The target was the protein NrdI: MLIAYDSRTGNVRRFVRKLDAESVQIDDGLTVRQPFVVVTYTTGFGEVPKKVDDFLKVNGEHLVGVAASGNRNWGQSFARSADVIAERYGVPVICKFELSGTEQDVKQFMERVEELWPAGTLS

The starting binder was a nanobody, numbered here sequentially along its chain: QLQLVESGGGLVQAGGSMRLSCAASGSIRSDTMGWHRQAPGKQRELVAAIVGIHTRYTDSVKGRFTISRDNTKNTVYLQMNSLKVEDTAVYYCARTVMNNYSTNRYWGQGTQVTVSS

Predicted structure:
């Protein structure tokens, strides 16, 4: 499973580095032609970062799940960018984590990716 | 209470077609939906899955079976064409629901598909 991510403060990058998975940082003009999970951060009052939003407008047909970093001090807006993406693209929220995520967040992410899109059992 | 209701199974001759349906309670928009099958004496195997607009198939059914869904009816379909005797099995609908605290999988009761030569 490919992980496409964007990171502003390094938190998402650190979370993604804990994953045993292939990853790519979202950049202008990036095209993804295989199933992927997006890992993003949250801006403002739960908004999707513009770079992620633009990427998904082009590549969203391959999106299969979403995870987001947030701050629990935002209460109901905690990692809300994942909910926005999930509703817009019809995919599950796999994980919401604080800052760079805990080892439990990593375990949950990896287990849910396997349940969502089992490796090596389908074509 | 059952959250998945399957229909459409039965007897069909080899080379024929059949459509299975699975009606779910509540919205399936953000769920992973799938069809599994279990032939006598074999383990249950995943046949097809759908998440968002993406579909996957086991190699033995690729090009013959099509999974689809109608989010307005909360219903998932399996269109089976060019059926073979080896497709004979009980077919189960599966729904995987994820939230922040748990992942839950729900199964239908199963519907028998029998392909005669």
């Amino acid at each position: 499973m490919l992980i496409a991510y964007d990171s502003r403060t390094g938190n998402v990058r650190r979370f993604v580095r804990k994953l045993d998975a292939e990853s790519v940082q979202i950049d202008d003009g990036l095209t993804v032609r295989q199933p992927f999970v997006v890992v993003t951060y949250t801006t403002g009052f739960g908004e999707v970062p513009k770079k992620v939003d633009d990427f998904l407008k082009v590549n969203g047909e391959h999106l299969v799940g979403v995870a987001a970093s947030g701050n629990r001090n935002w209460g109901q807006s905690f990692a809300r960018s994942a909910d926005v993406i999930a509703e817009r693209y019809g995919v599950p929220v796999i994980c919401k984590f604080e800052l760079s995520g805990t080892e439990q967040d990593v375990k949950q992410f990896m287990e849910r990716v396997e349940e969502l899109w089992p490796a090596g059992t389908l074509s | 209470q059952l959250q998945l209701v399957e229909s459409g199974g039965g007897l069909v001759q080899a080379g024929g077609s059949m459509r299975l349906s699975c009606a779910a309670s509540g919205s399936i928009r953000s769920d992973t939906m799938g069809w599994h099958r279990q032939a006598p004496g074999k383990q249950r195997e995943l046949v097809a899955a759908i998440v968002g607009i993406h579909t996957r198939y086991t190699d033995s059914v690729k090009g013959r079976f099509t999974i689809s869904r109608d989010n307005t009816k909360n219903t998932v379909y399996l269109q089976m064409n060019s059926l073979k005797v080896e497709d004979t099995a009980v077919y189960y609908c599966a729904r995987t629901v994820m939230n922040n605290y748990s992942t839950n999988r729900y199964w239908g009761q199963g519907t028998q598909v029998t392909v005669s030569s």

All structures and binding effects described here were predicted by computation, and none was measured in a laboratory.

## Round 1: position 102

The first swap put threonine in place of Ser102, a residue of the binder's CDR3 loop whose backbone hydrogen-bonded to target Arg112. The variant performed about as well in silico as the starting design, which remained the baseline. Threonine kept the bond, and binder Asn100 gained contact with target Lys96. A bond made by the backbone probably had little to gain from an extra methyl group on the side chain.

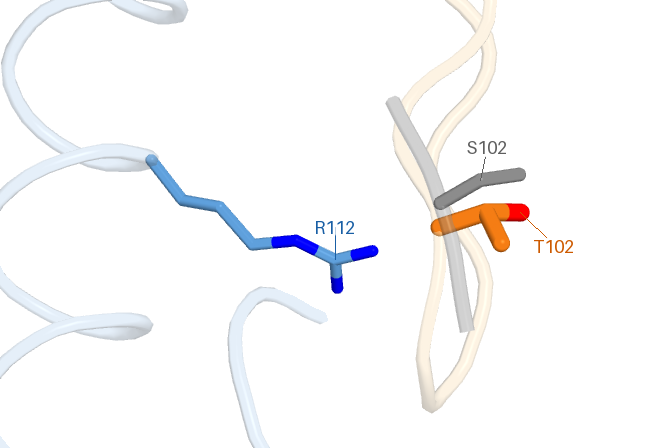
Threonine (orange) in place of binder Ser102 (gray), with target Arg112 in blue. Throughout, dashed lines are the polar contacts of just the one model drawn; the text counts only contacts that most of the models share.

## Round 2: position 30

In CDR1, tyrosine was tried in place of Ser30, which only grazed target Ala86, Gly90, Val91 and Pro92. Predicted binding was essentially unchanged, and the swap was not kept. The ring lay against target Ala86, Glu87, Gly90 and Val91, and the tyrosine hydrogen-bonded to Glu87. Binder Thr103, however, lost its hydrogen bond to target Glu115, which may have offset the added surface.

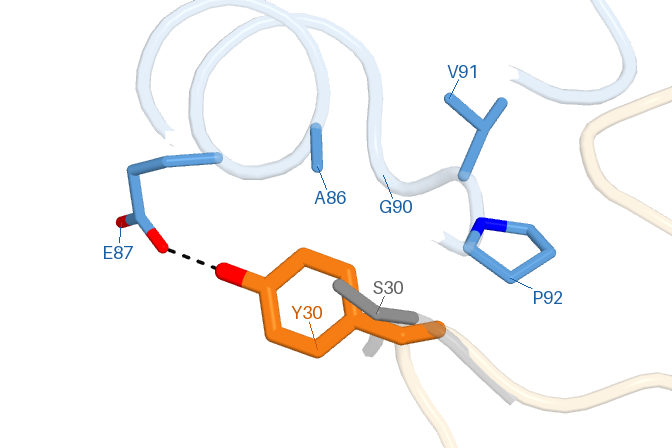
Tyrosine in place of binder Ser30, with target Ala86, Glu87, Gly90, Val91 and Pro92.

## Round 3: position 102

Asparagine went in place of Ser102, with its backbone bond to target Arg112. The variant came out about level with the baseline in silico and was not adopted. Its position on the target could not be modelled reliably, so no contacts explained the tie.

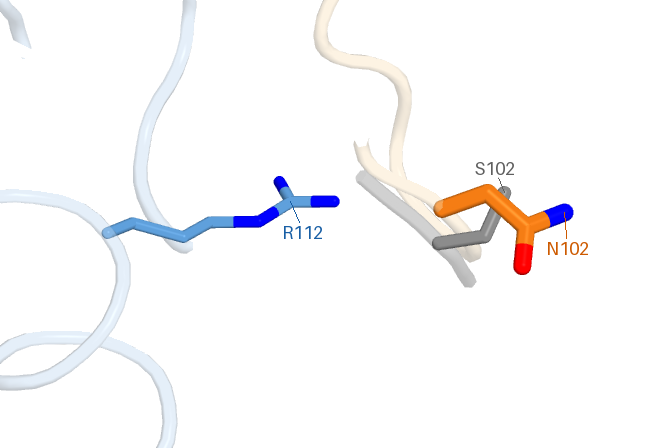
Asparagine in place of binder Ser102, with target Arg112.

## Round 4: positions 29, 54 and 58

The binder received leucine in place of Arg29, phenylalanine in place of His54 and aspartate in place of Thr58. Arg29 had hydrogen-bonded to the backbone of target Glu87 and Arg88. In CDR2, His54 had rested on target His62 and Trp117, while Thr58 skimmed target Thr121 and Leu122.

This variant was expected to be a weaker binder and was dropped. No dependable model of its complex emerged. Removing polar groups at 29 or 54 may have mattered, but no swap could be singled out.

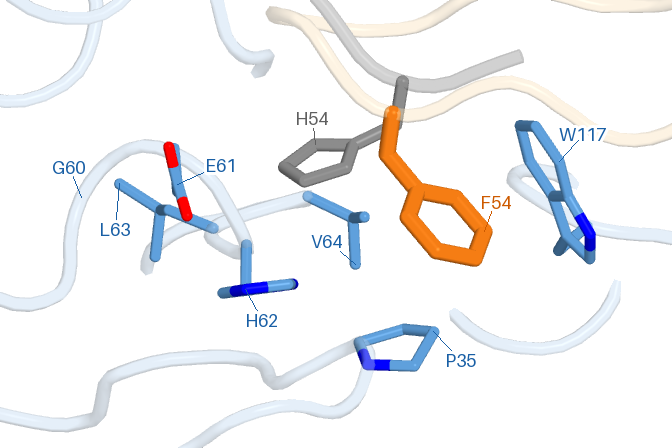
Phenylalanine in place of binder His54, with target residues including Pro35, His62 and Trp117.

## Round 5: positions 51, 54 and 103

This round combined arginine in place of Val51, phenylalanine in place of His54 and glutamate in place of Thr103. Val51 had touched target Val64 and Trp117, His54 had met target His62 and Trp117, and Thr103 had hydrogen-bonded to target Arg112 and Glu115.

The combination underperformed in silico, so the baseline stood. Its binding geometry was uncertain. Plausible costs included bringing a charge into the nonpolar surroundings of position 51 and setting an acid beside target Glu115.

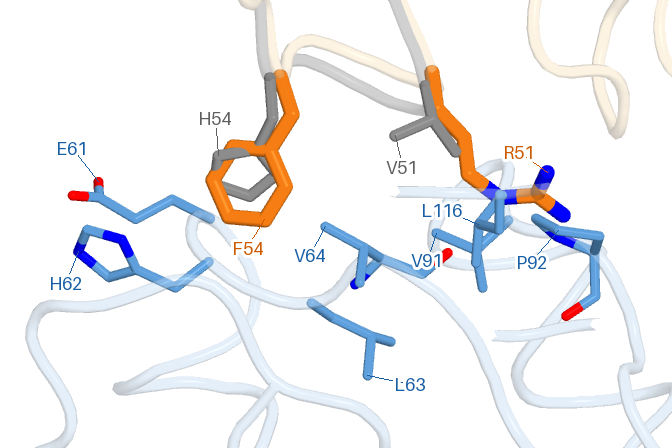
Phenylalanine in place of binder His54 and arginine in place of Val51, laid onto the baseline pose near target His62, Val64 and Leu116.

## Round 6: positions 51, 103 and 105

Next came tryptophan in place of Val51, histidine in place of Thr103 and asparagine in place of Arg105. The valine had sat against target Val64 and Trp117, the threonine had bonded to target Arg112 and Glu115, and the arginine had scarcely reached Glu115.

The variant was predicted to bind more weakly and was set aside. It could not be placed with confidence, leaving crowding by the larger rings as only a possible cause.

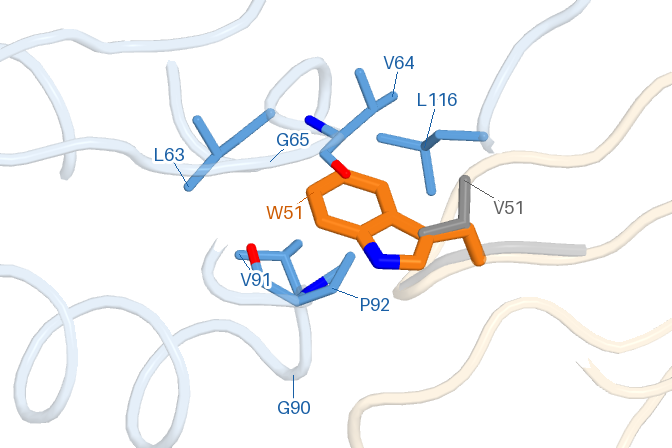
Tryptophan in place of binder Val51, laid onto the baseline pose near target Val64, Pro92 and Leu116.

## Round 7: position 98

A single CDR3 swap put isoleucine in place of Met98, which nestled among target Pro92, Arg112, Glu115 and Leu116. The modelled interface improved greatly, and this design became the baseline.

Isoleucine touched the same residues, but contacts shifted around it. Binder Asn100 gained a backbone-to-backbone hydrogen bond with target Val93, while binder Ser30 and Thr96 settled against target Val91 and Glu115, respectively. The bonds from binder Ser102 to target Arg112 and from binder Thr103 to target Glu115 disappeared. Isoleucine is branched and less flexible than methionine, so it may have filled this site with less loss of freedom and seated the loop better.

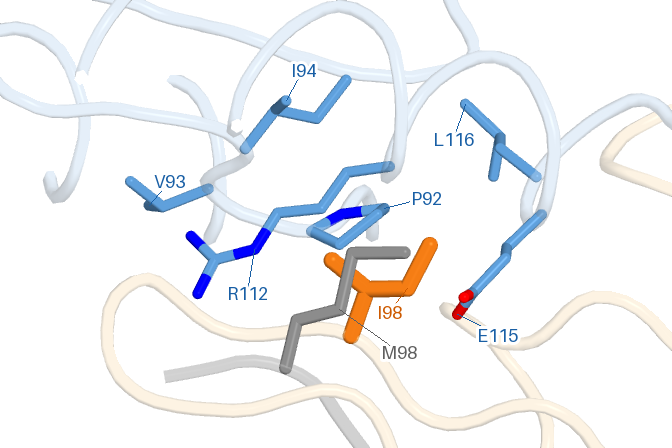
Isoleucine in place of binder Met98, with target Pro92, Arg112, Glu115 and Leu116.

## Round 8: positions 30, 32 and 105

The swaps were alanine in place of Ser30, proline in place of Thr32 and tyrosine in place of Arg105. In the baseline, Ser30 touched target Val91 and hydrogen-bonded to the backbone of target Gly90. Thr32 leaned on target Leu116 and bonded to its backbone, while Arg105 only brushed target Glu115.

The resulting design was predicted to bind much more tightly, and all three swaps were carried forward. Ala30 and Pro32 kept the packing without the hydrogen bonds, and Tyr105 both lay against target Glu115 and hydrogen-bonded to it. Binder Arg56 and Lys62 also gained contact with target Ser123, although binder Thr96 left Glu115. Proline may have stiffened CDR1 while tyrosine added surface, but their separate contributions were unresolved.

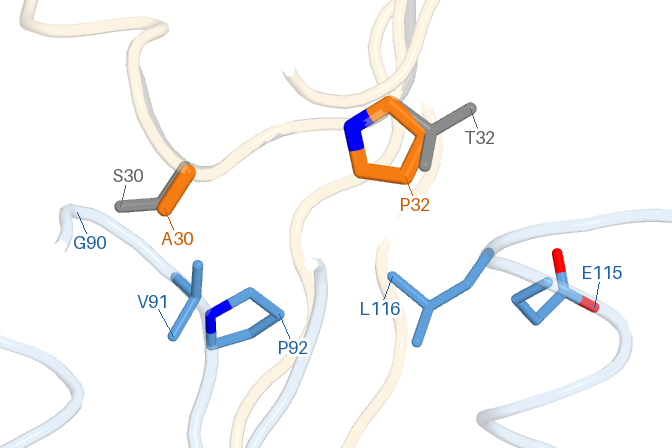
Alanine in place of binder Ser30 and proline in place of Thr32, with target Gly90, Val91 and Leu116.

## Round 9: positions 58, 100 and 103

Serine went in place of Thr58, glutamate in place of Asn100 and valine in place of Thr103. Thr58 had hardly met target Thr121 and Leu122. Asn100 had hydrogen-bonded to target Val93, Lys96 and Gln108, and Thr103 had bonded to target Arg112 while touching Glu115.

This variant outperformed the baseline in silico and replaced it. Glu100 kept backbone bonds to target Val93 and Gln108 and formed a salt bridge with target Lys96, though it lay near the like charge of target Asp83. Val103 rested against target Arg112 and Glu115. Ser58 remained peripheral, and binder Asp59 lost its bond to target Ser123. The gain might have come from the charge pair or from valine's packing, since even charged side chains offer nonpolar stems.

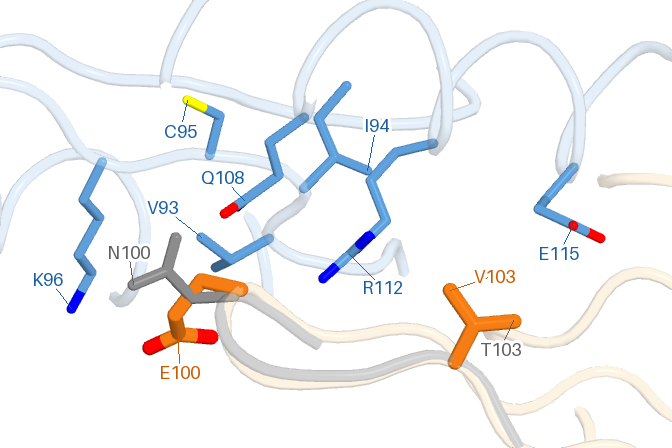
Glutamate in place of binder Asn100 and valine in place of Thr103, with target Val93, Lys96, Arg112 and Glu115.

## Round 10: position 56

Isoleucine was tested in place of Arg56, which stretched along target Trp117, Pro118, Leu122 and Ser123 and hydrogen-bonded to the backbone of Pro118. The modelled interface deteriorated sharply, and arginine stayed.

Isoleucine reached only Trp117 and Pro118, and binder Tyr57 and Lys62 both lost their hydrogen bonds to target Ser123. Arginine's length and polar tip probably helped hold the target's C-terminal tail where these neighbours could engage it.

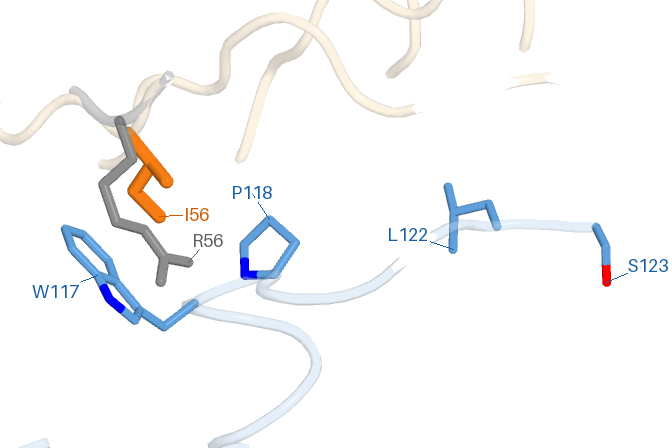
Isoleucine in place of binder Arg56, with target Trp117, Pro118, Leu122 and Ser123.

## Round 11: positions 30, 54 and 56

This variant carried valine in place of Ala30, arginine in place of His54 and methionine in place of Arg56. Ala30 had touched target Val91, and Arg56 had lined the target's tail. His54 had contacted target Gln34, Pro35, His62 and Trp117, with a hydrogen bond to His62.

It was expected to be a far weaker binder and was discarded. Val30 added contact with target Ala86 and Gly90, but Arg54, while keeping the hydrogen bond, no longer packed against target Gln34 or His62. Met56 touched only target Trp117 and Leu122. Losing the bond to target Pro118 was a likely cost, as in round 10, though the other swaps could have contributed.

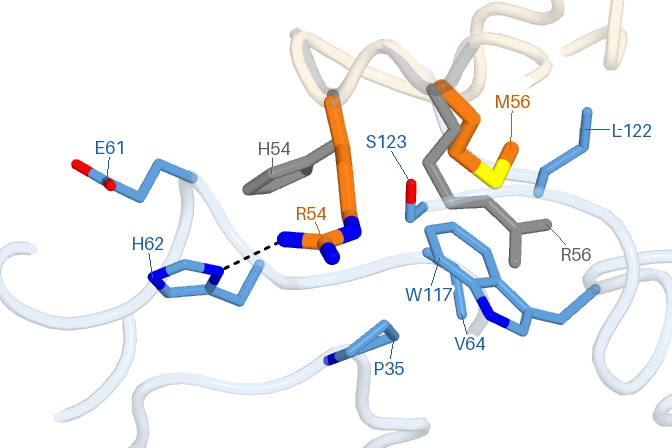
Arginine in place of binder His54 and methionine in place of Arg56, with the old binder laid onto the new pose near target His62, Trp117 and Leu122.

## Round 12: positions 56, 99 and 100

Methionine in place of Arg56 was now joined by isoleucine in place of Asn99 and phenylalanine in place of Glu100. Arg56 had contacted the target's tail, the Asn99 backbone had bonded to target Arg112, and Glu100 had engaged target Val93, Lys96 and Gln108.

In silico, the variant underperformed by a wide margin, leaving the baseline intact. Its contacts could not be assigned reliably, but the result matched those of the other variants lacking Arg56.

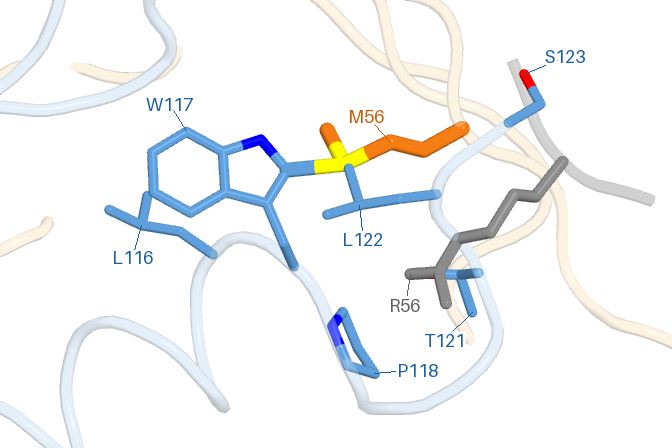
Methionine in place of binder Arg56, with target Trp117, Pro118, Leu122 and Ser123.

## Round 13: positions 29, 99 and 100

The binder took glutamine in place of Arg29, glutamate in place of Asn99 and isoleucine in place of Glu100. Arg29 had rested on target Gly90, Asn99 had bonded through its backbone to target Arg112, and the contacts of Glu100 had included the salt bridge to target Lys96.

Predicted binding hardly moved, and the baseline was retained. Gln29 and Glu99 reproduced the earlier contacts. Ile100 lost the salt bridge and the bond to target Val93, but lay against target Cys95 and Lys96 and made backbone bonds to target Gln108 and Arg112. These contacts, with relief from repulsion by target Asp83, may have balanced the losses.

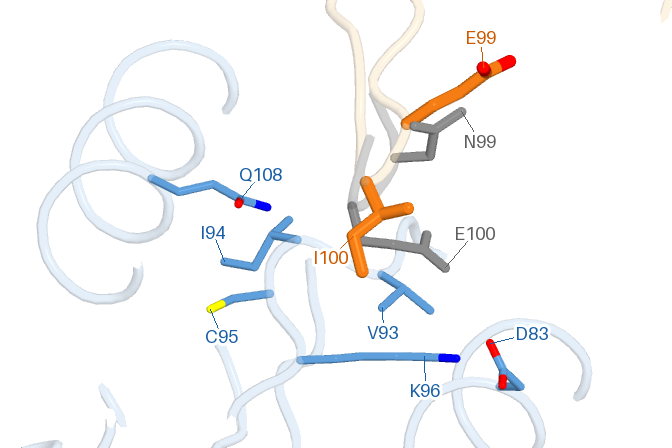
Isoleucine in place of binder Glu100 and glutamate in place of Asn99, with target Asp83, Cys95, Lys96 and Gln108.

## Round 14: position 51

Tryptophan was tried alone in place of Val51, the neighbour of target Val64 and Trp117. The design was predicted to bind much more weakly, so valine remained. No trustworthy arrangement of the complex was obtained, but the large ring probably did not fit a space suited to valine. That reading agreed with rounds 5 and 6, which also enlarged this side chain.

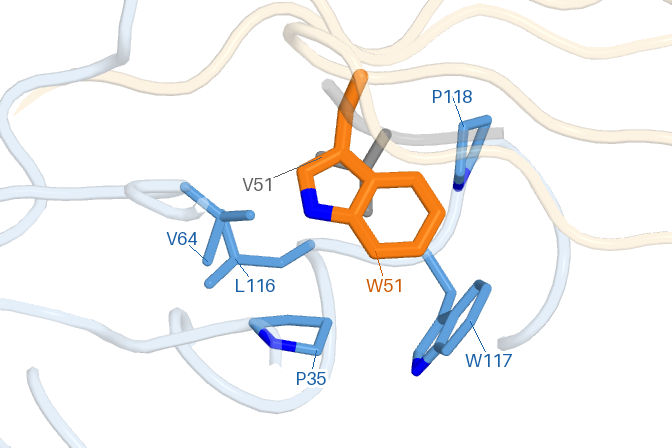
Tryptophan in place of binder Val51, with target Pro35, Val64, Leu116 and Trp117.

## Round 15: positions 99, 100 and 105

Within CDR3, threonine went in place of Asn99, alanine in place of Glu100 and arginine in place of Tyr105. Asn99 had bonded to target Arg112, Glu100 to target Val93, Lys96 and Gln108, and Tyr105 to target Glu115.

The variant was expected to bind about as well as the baseline and was not taken up. Thr99 and Ala100 preserved the backbone bonds, which suggested that these mattered more than the side chains there. The salt bridge to target Lys96 was gone, but Arg105 formed one with target Glu115, perhaps compensating.

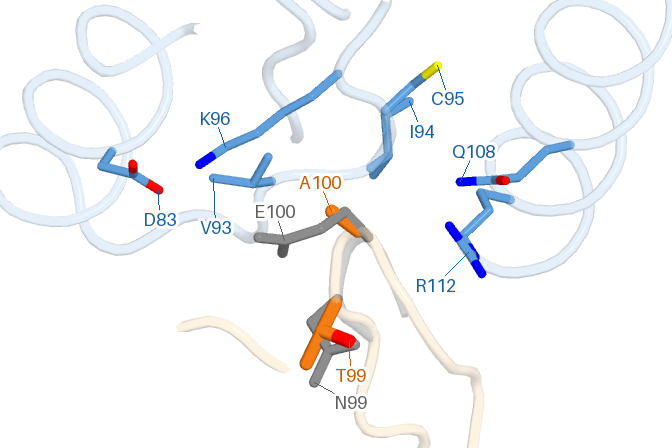
Alanine in place of binder Glu100 and threonine in place of Asn99, with target Val93, Lys96, Gln108 and Arg112.

## Round 16: positions 101, 103 and 105

Here the swaps were aspartate in place of Tyr101, threonine in place of Val103 and arginine in place of Tyr105. Tyr101 had only grazed target Arg112, Val103 had pressed against target Arg112 and Glu115, and Tyr105 had touched and bonded to that same glutamate.

The modelled interface deteriorated, and none of the swaps was kept. Thr103 contacted only target Glu115, and this time Arg105 made no salt bridge. Binder Ile98 also lost contact with Glu115, and binder Glu100 with target Val93. The swaps together may have unseated part of CDR3.

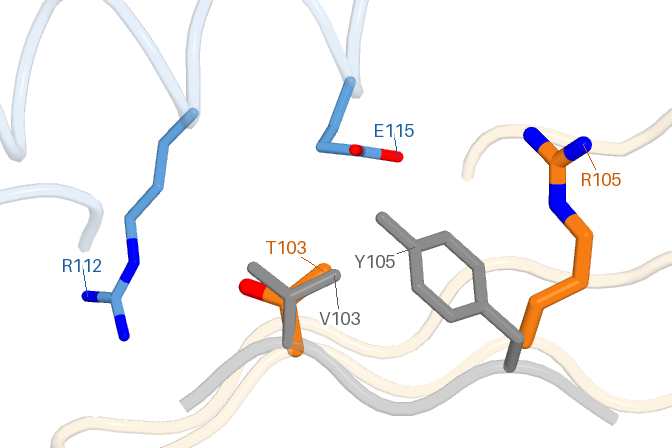
Threonine in place of binder Val103 and arginine in place of Tyr105, with target Arg112 and Glu115.

## Round 17: positions 49, 100 and 102

This round placed tyrosine in place of Ala49, proline in place of Glu100 and phenylalanine in place of Ser102. Ala49 and Ser102 had made only glancing contact with target Leu122 and Arg112, respectively, while Glu100 had bonded to target Val93, Lys96 and Gln108.

The variant roughly matched the baseline in silico and did not displace it. Tyr49 lay against target Leu116, Pro118 and Leu122 and hydrogen-bonded to the target backbone at Glu115 and Leu116. Pro100 touched target Val93 but lost the backbone bond to it, along with the salt bridge, and Phe102 stayed marginal. Gains at 49 may have been cancelled by losses at 100.

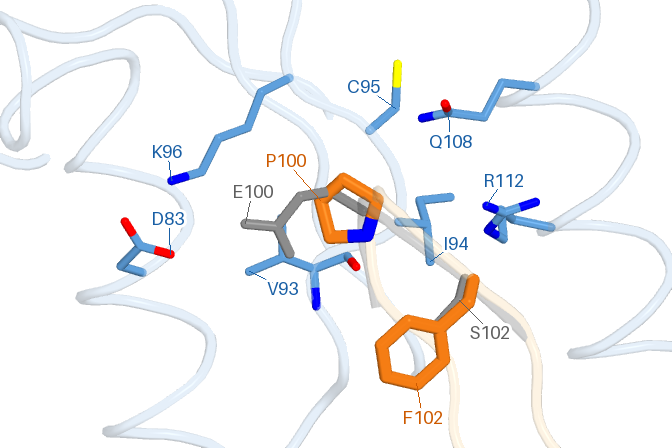
Proline in place of binder Glu100 and phenylalanine in place of Ser102, with target Val93, Lys96, Gln108 and Arg112.

## What the predictions favored

The best design overall came from round 9 and held the swaps of rounds 7, 8 and 9: QLQLVESGGGLVQAGGSMRLSCAASGSIRADPMGWHRQAPGKQRELVAAIVGIHTRYSDSVKGRFTISRDNTKNTVYLQMNSLKVEDTAVYYCARTVINEYSVNYYWGQGTQVTVSS

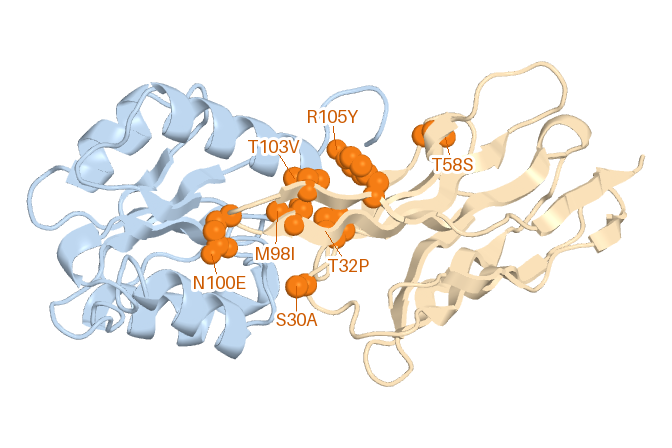
The final complex, with the target in pale blue, the binder in pale orange and side chains that differ from the start as orange spheres.

In CDR3, the predictions favored isoleucine at binder position 98, against target Pro92, Arg112, Glu115 and Leu116, the only gain traced to a single swap. Binder Val103 and Tyr105 covered the same target helix, and in CDR1 the compact Ala30 and Pro32 met target Val91 and Leu116, although each of these was favored only as part of a group. Binder positions 99 and 100 supplied backbone hydrogen bonds and accepted several side chains, with the salt bridge to target Lys96 apparently replaceable.

In CDR2, the models preferred a small nonpolar valine at 51 and a long, hydrogen-bonding arginine at 56, both against target Trp117, with the arginine continuing along the tail. Histidine at 54 also appeared worth keeping, though it was never changed alone. The clearest things to avoid were bulk at 51 and nonpolar replacements at 56, while variants with aromatic rings at 30, 49 or 102 brought no predicted gain in binding.